# Side-chain replacements in a nanobody against a putative pre-16S rRNA nuclease

Target, a putative pre-16S rRNA nuclease from Atribacterota: MKKILAVDIGEKRIGLSYNRGTSFASPLKVISSESLKKNVVHIIEVAQQIQAEVIVLGLPLRLNNSAKSEAQKIMAFRELLTKGFPGEVVLFDERLTTKEAEKRLLEADVSRKKRKMVIDQLAATIILQTYIDSTQI

Starting nanobody: QVQLVEYGGGSVQAGGYLRLSCVASGSLDDLLTTGWYRQAPGKERELVASILVSGSTYYADSVKGRFTISRDNAKNTVYLQMNSLKPEDTAVYYCAAVELDDDFDKYWGQGTQVTVSS

The target site comprised helical residues from Lys37 to Gln49 and Leu80 to Gly84, bordered by loop residues including Gln51, Phe85 and Pro86. Numbering is sequential along each chain, without an antibody scheme.

All structures and binding effects here came from a prediction model, not from experiments. Each variant carried one replacement in the parent, the best design up to that point.

## CDR3 and the target helices

F104Y added a hydroxyl to binder Phe104, which rested against target Val40, Leu80 and Lys83. The variant was expected to bind far less tightly than the parent. It could not be placed reliably on the target, but a polar ring tip may have been costly in these largely nonpolar surroundings.

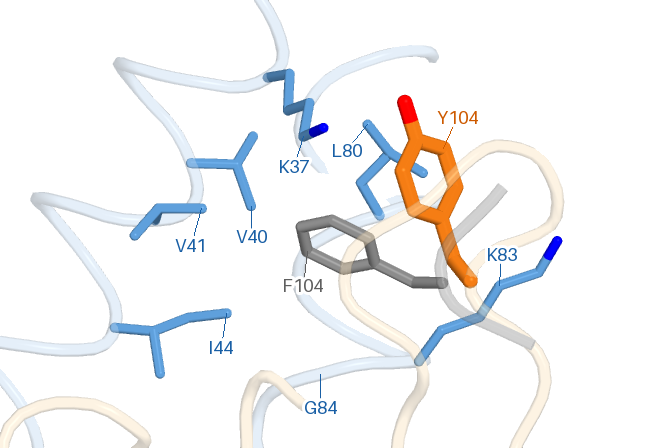
F104Y laid onto the parent's pose, with the old side chain gray, the new one orange and target residues, including Val40, Leu80 and Lys83, blue. These views use one predicted model apiece and draw its polar contacts as dashes; the text follows the consensus of the predictions, so the two can differ.

L100R put arginine at binder Leu100, which lay against target Lys37. Next to the parent, the variant was predicted to bind far worse. No dependable pose emerged, though repulsion between arginine and the lysine was a plausible cause.

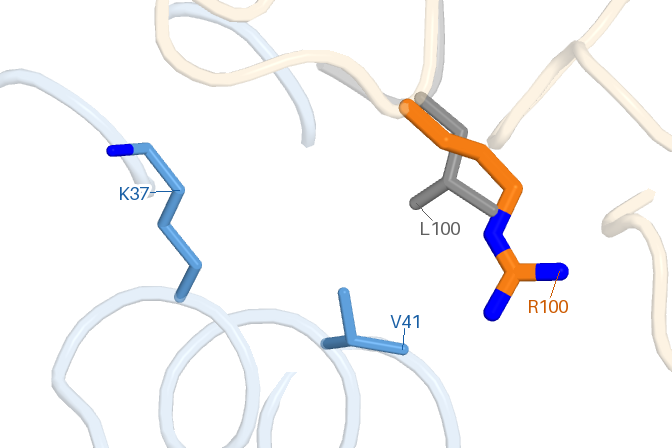
L100R beside target Lys37 and Val41.

## CDR2 around target Gln48

S50L replaced binder Ser50, a hydrogen-bond partner of target Gln48, with leucine. The change strongly disfavored modelled binding and left the pose uncertain. Leucine lacks the hydroxyl and may also have been too bulky for the space.

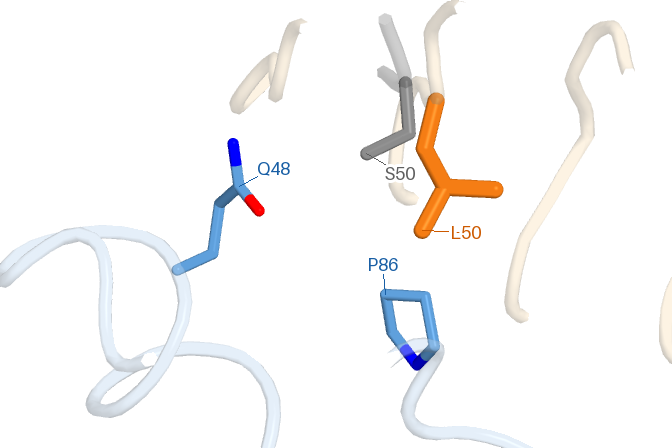
S50L near target Gln48 and Pro86.

Y58S removed the ring of binder Tyr58, which touched target Gln48 and Gln51. Set against the parent, the variant had inferior predicted binding. Serine kept the Gln48 contact but lost Gln51, suggesting that it was too short to cover this surface.

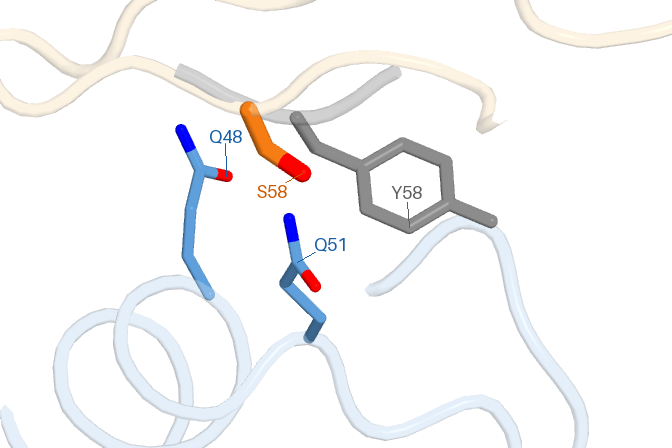
Y58S with target Gln48 and Gln51.

Y58L exchanged the same tyrosine, lying over target Gln48 and Gln51, for leucine. Engagement with the target was predicted to strengthen, and this variant became the parent. Leucine touched both glutamines, so the partners alone did not explain the gain. Its branched, nonpolar shape may have fitted more comfortably than the ring.

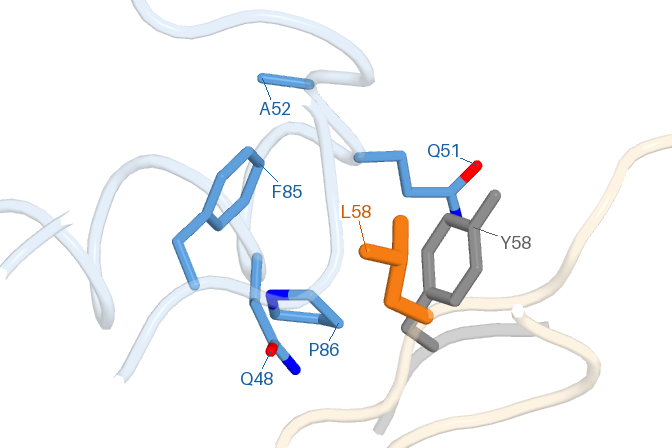
Y58L among target Gln48, Gln51, Phe85 and Pro86.

## CDR1 and CDR3 at the nonpolar patch

L32W enlarged binder Leu32, which contacted target Val41. The variant was expected to bind about as well as the parent and was not kept. Tryptophan reached target Ile44 and Gly84 as well as Val41. There was apparently room for a larger hydrophobic group, but no clear reward for it.

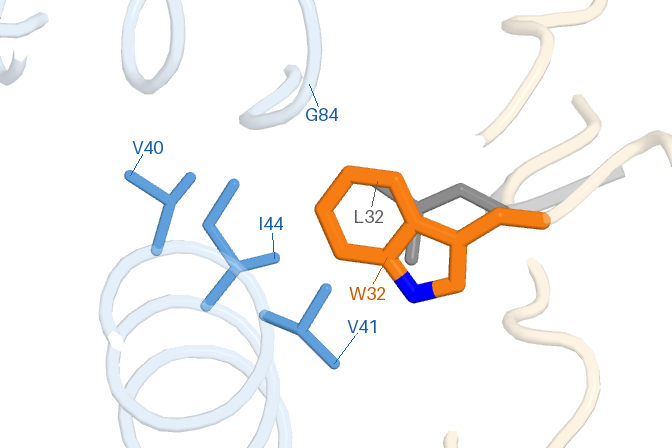
L32W with target Val40, Val41, Ile44 and Gly84.

F104L put leucine at binder Phe104, whose ring in this parent spanned target Val40, Leu80, Lys83 and Gly84. Compared with the parent, computed binding was far worse. Leucine retained only Leu80. Together with the tyrosine result, this suggested a need for both the breadth of a ring and a nonpolar tip.

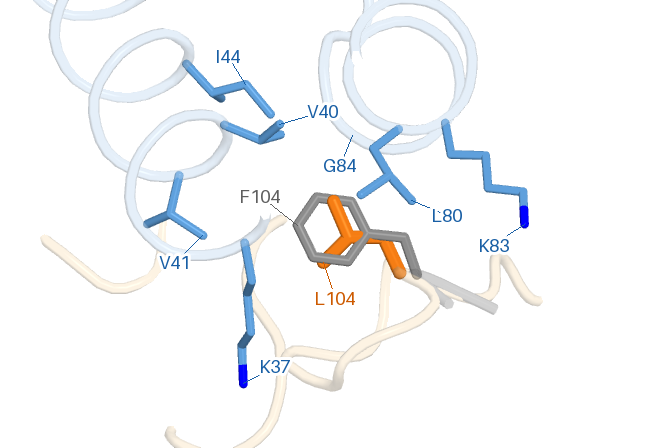
F104L facing target Val40, Leu80, Lys83 and Gly84.

## CDR2 near target Pro86, CDR3 near target Lys37

S50G removed the side chain of binder Ser50, which now only grazed target Gln48 and Pro86. The replacement heavily disfavored predicted binding, and no trustworthy pose was found. Such faint contacts did not account for the loss; glycine may have loosened the backbone supporting CDR2.

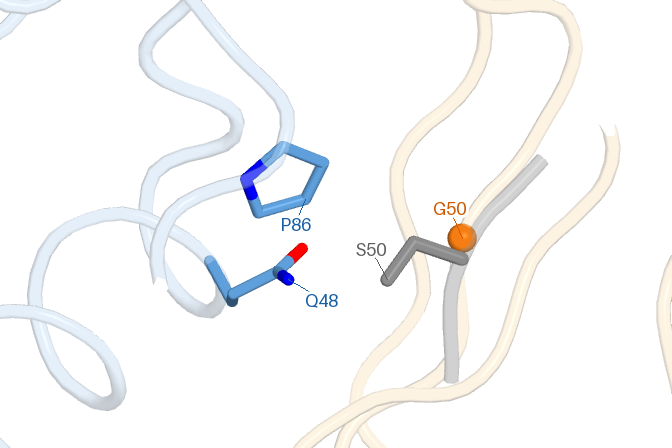
S50G near target Gln48 and Pro86.

L100N placed a neutral amide where binder Leu100 leaned on target Lys37. When the variant was set against the parent, modelled binding was much the same, and leucine stayed. Asparagine made side-chain and backbone hydrogen bonds with Lys37, probably an even trade for the lost packing. Unlike arginine, it brought no positive charge toward the lysine.

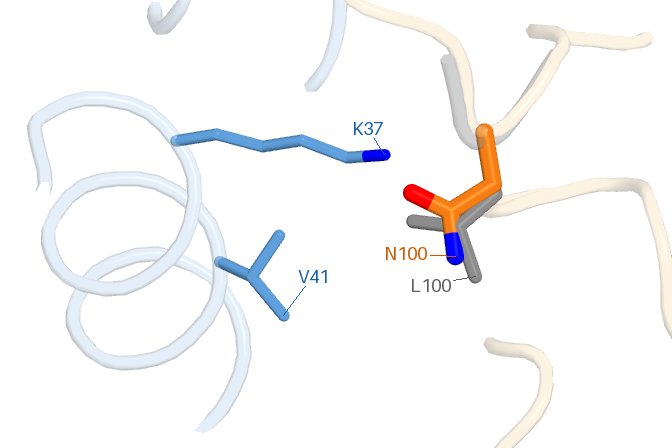
L100N beside target Lys37 and Val41.

## CDR1 between the target helices

T33Q lengthened binder Thr33, which scarcely reached target Gly84. Computed engagement intensified, and the replacement was carried forward with Y58L. Gln33 hydrogen-bonded to target Gln48 and the Gly84 backbone, and rested against Pro86. Binder Ser56 also gained packing with target Gln48, and binder Leu58 with target Phe85. The longer amide probably helped by bridging the two halves of the site.

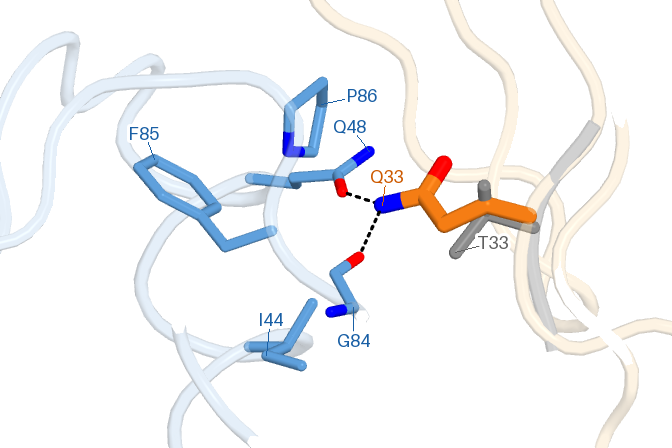
T33Q among target Gln48, Gly84 and Pro86.

L32K introduced a charge at binder Leu32, the neighbor of target Val41. The variant was expected to bind much less tightly than the parent. Lysine found no stable partner, and CDR3 contacts shifted: the salt bridge to target Lys37 passed from binder Asp102 to Asp103, which lost its backbone hydrogen bond to target Lys83. Since tryptophan had been tolerated, hydrophobic character seemed to matter more here than exact size.

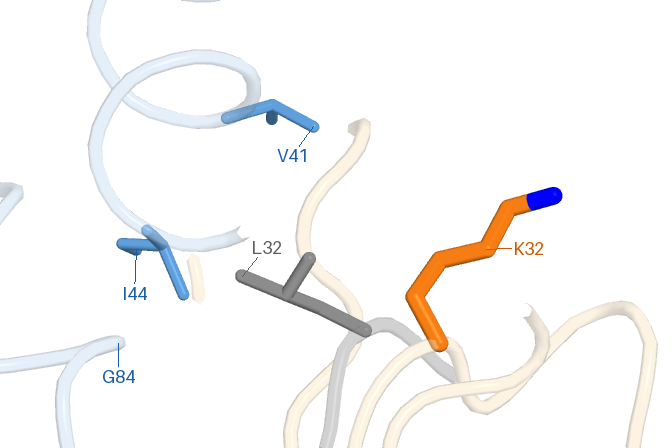
L32K with target Val41, Ile44 and Gly84.

## The acidic stretch of CDR3

D102W substituted tryptophan for binder Asp102, which formed a salt bridge with target Lys37. Next to the parent, the variant bound far worse in the model. Tryptophan merely brushed target Leu80, while binder Phe104 lost target Gly84 and picked up Lys37. Both the missing charge pair and the altered seating of Phe104 may have contributed.

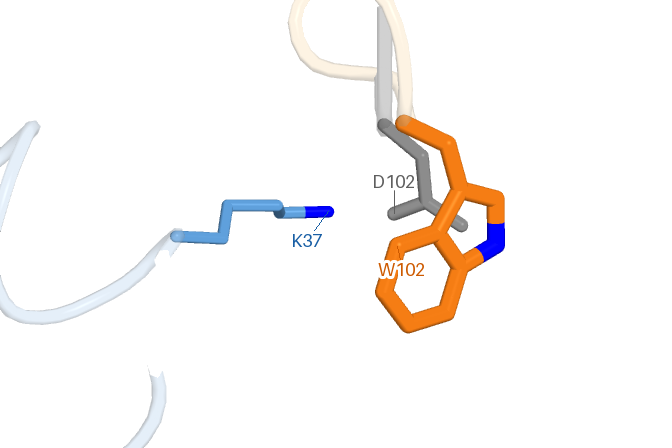
D102W beside target Lys37.

## CDR2 along the target helix and loops

L52I moved the branch point of binder Leu52, which lay across target Ile44, Glu45 and Gln48. Its predicted influence on binding was roughly neutral, and leucine was retained. Isoleucine kept the same partners, and binder Ser56 gained a contact with target Gln49. Either aliphatic shape seemed to suit this helix face.

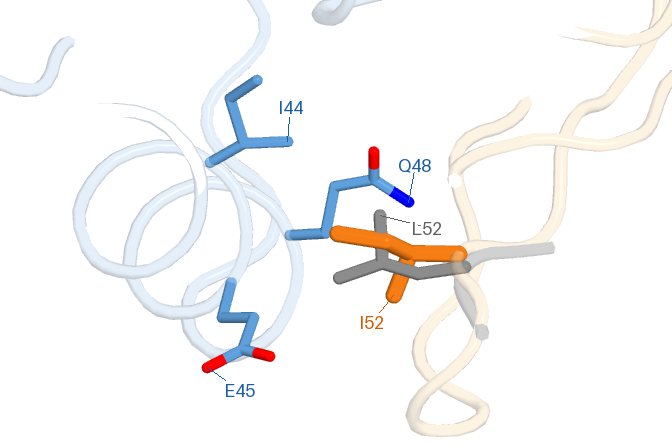
L52I against target Ile44, Glu45 and Gln48.

S50R put arginine at binder Ser50, which in this parent sat against target Pro86. Set beside the parent, the variant showed far inferior computed binding, with no reliable placement. Given the leucine and glycine results, the position probably offered little room yet still needed a small side chain.

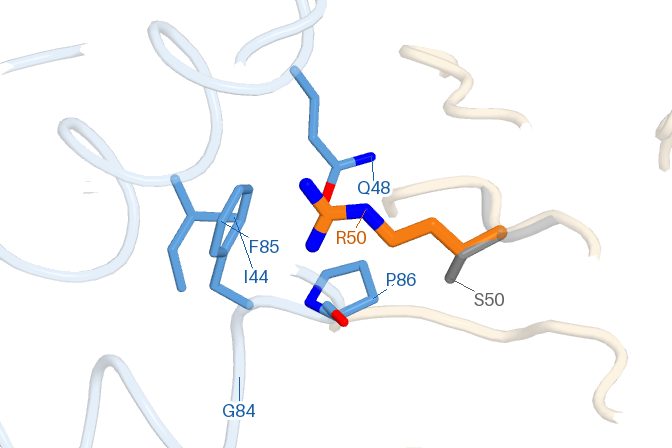
S50R laid onto the parent's pose, near target Gln48, Phe85 and Pro86.

L58H brought histidine to binder Leu58, by then in contact with target Gln48, Gln51, Phe85 and Pro86. Predicted engagement faded sharply, and the new contacts could not be assigned with confidence. A polar ring may have suited this partly nonpolar surface poorly, consistent with leucine also outperforming tyrosine and serine.

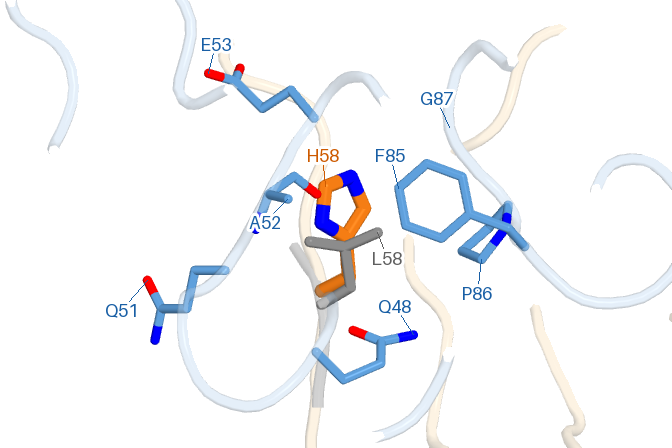
L58H among target Gln48, Gln51, Phe85 and Pro86.

S56R replaced binder Ser56, which hydrogen-bonded to target Glu45 and met Gln48 through packing and a backbone hydrogen bond. The variant was expected to bind about as tightly as the parent, and serine remained. Arginine kept the backbone bond, formed a salt bridge with Glu45 and lay along Glu45 and Gln49, but no longer packed against Gln48. The new charge pair may only have offset the lost contacts and the cost of ordering a long side chain.

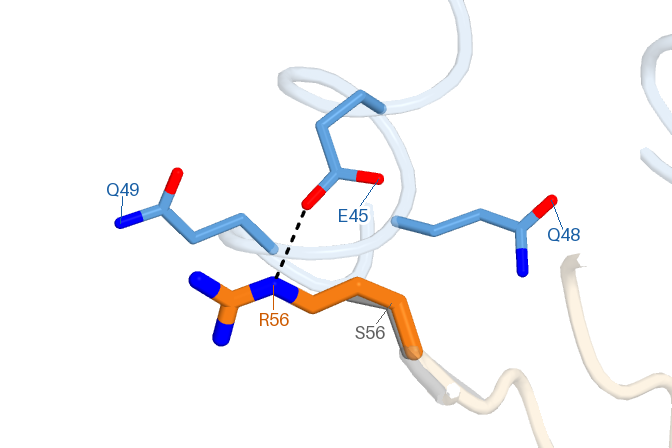
S56R with target Glu45, Gln48 and Gln49.

## The whole interface

The best design overall carried T33Q and Y58L. Its predicted binding was far better than that of the starting nanobody, although confidence in the modelled interface was moderate.

Final nanobody: QVQLVEYGGGSVQAGGYLRLSCVASGSLDDLLQTGWYRQAPGKERELVASILVSGSTLYADSVKGRFTISRDNAKNTVYLQMNSLKPEDTAVYYCAAVELDDDFDKYWGQGTQVTVSS

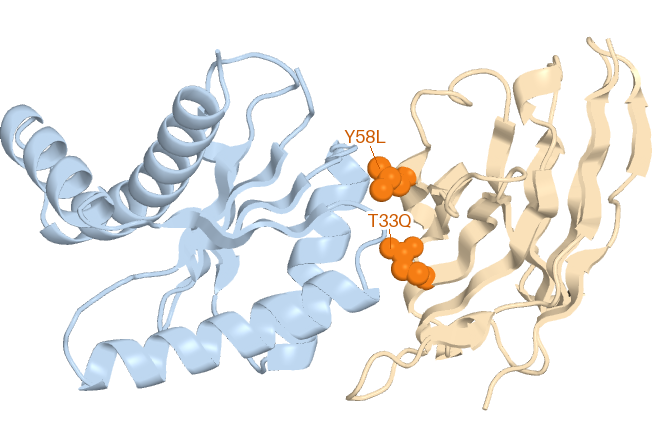
The final complex, with the target pale blue, the binder pale orange and the T33Q and Y58L side chains as orange spheres.

The predictions favored a binder with phenylalanine at 104, covering target Val40 and Leu80, and leucine at 58, reaching from target Gln48 to Pro86. They also favored glutamine at 33 to link target Gln48 with the Gly84 backbone, an acidic residue at 102 opposite target Lys37, and a small serine at 50.

Other binder positions allowed more choice: leucine or tryptophan at 32, leucine or isoleucine at 52, serine or arginine at 56, and leucine or asparagine at 100. Extra contacts there brought no clear computed gain. The changes to avoid, on these predictions, were positive charge at 32 or 100, bulk or glycine at 50, serine or histidine at 58, tryptophan at 102, and either hydroxylating or removing the ring at 104.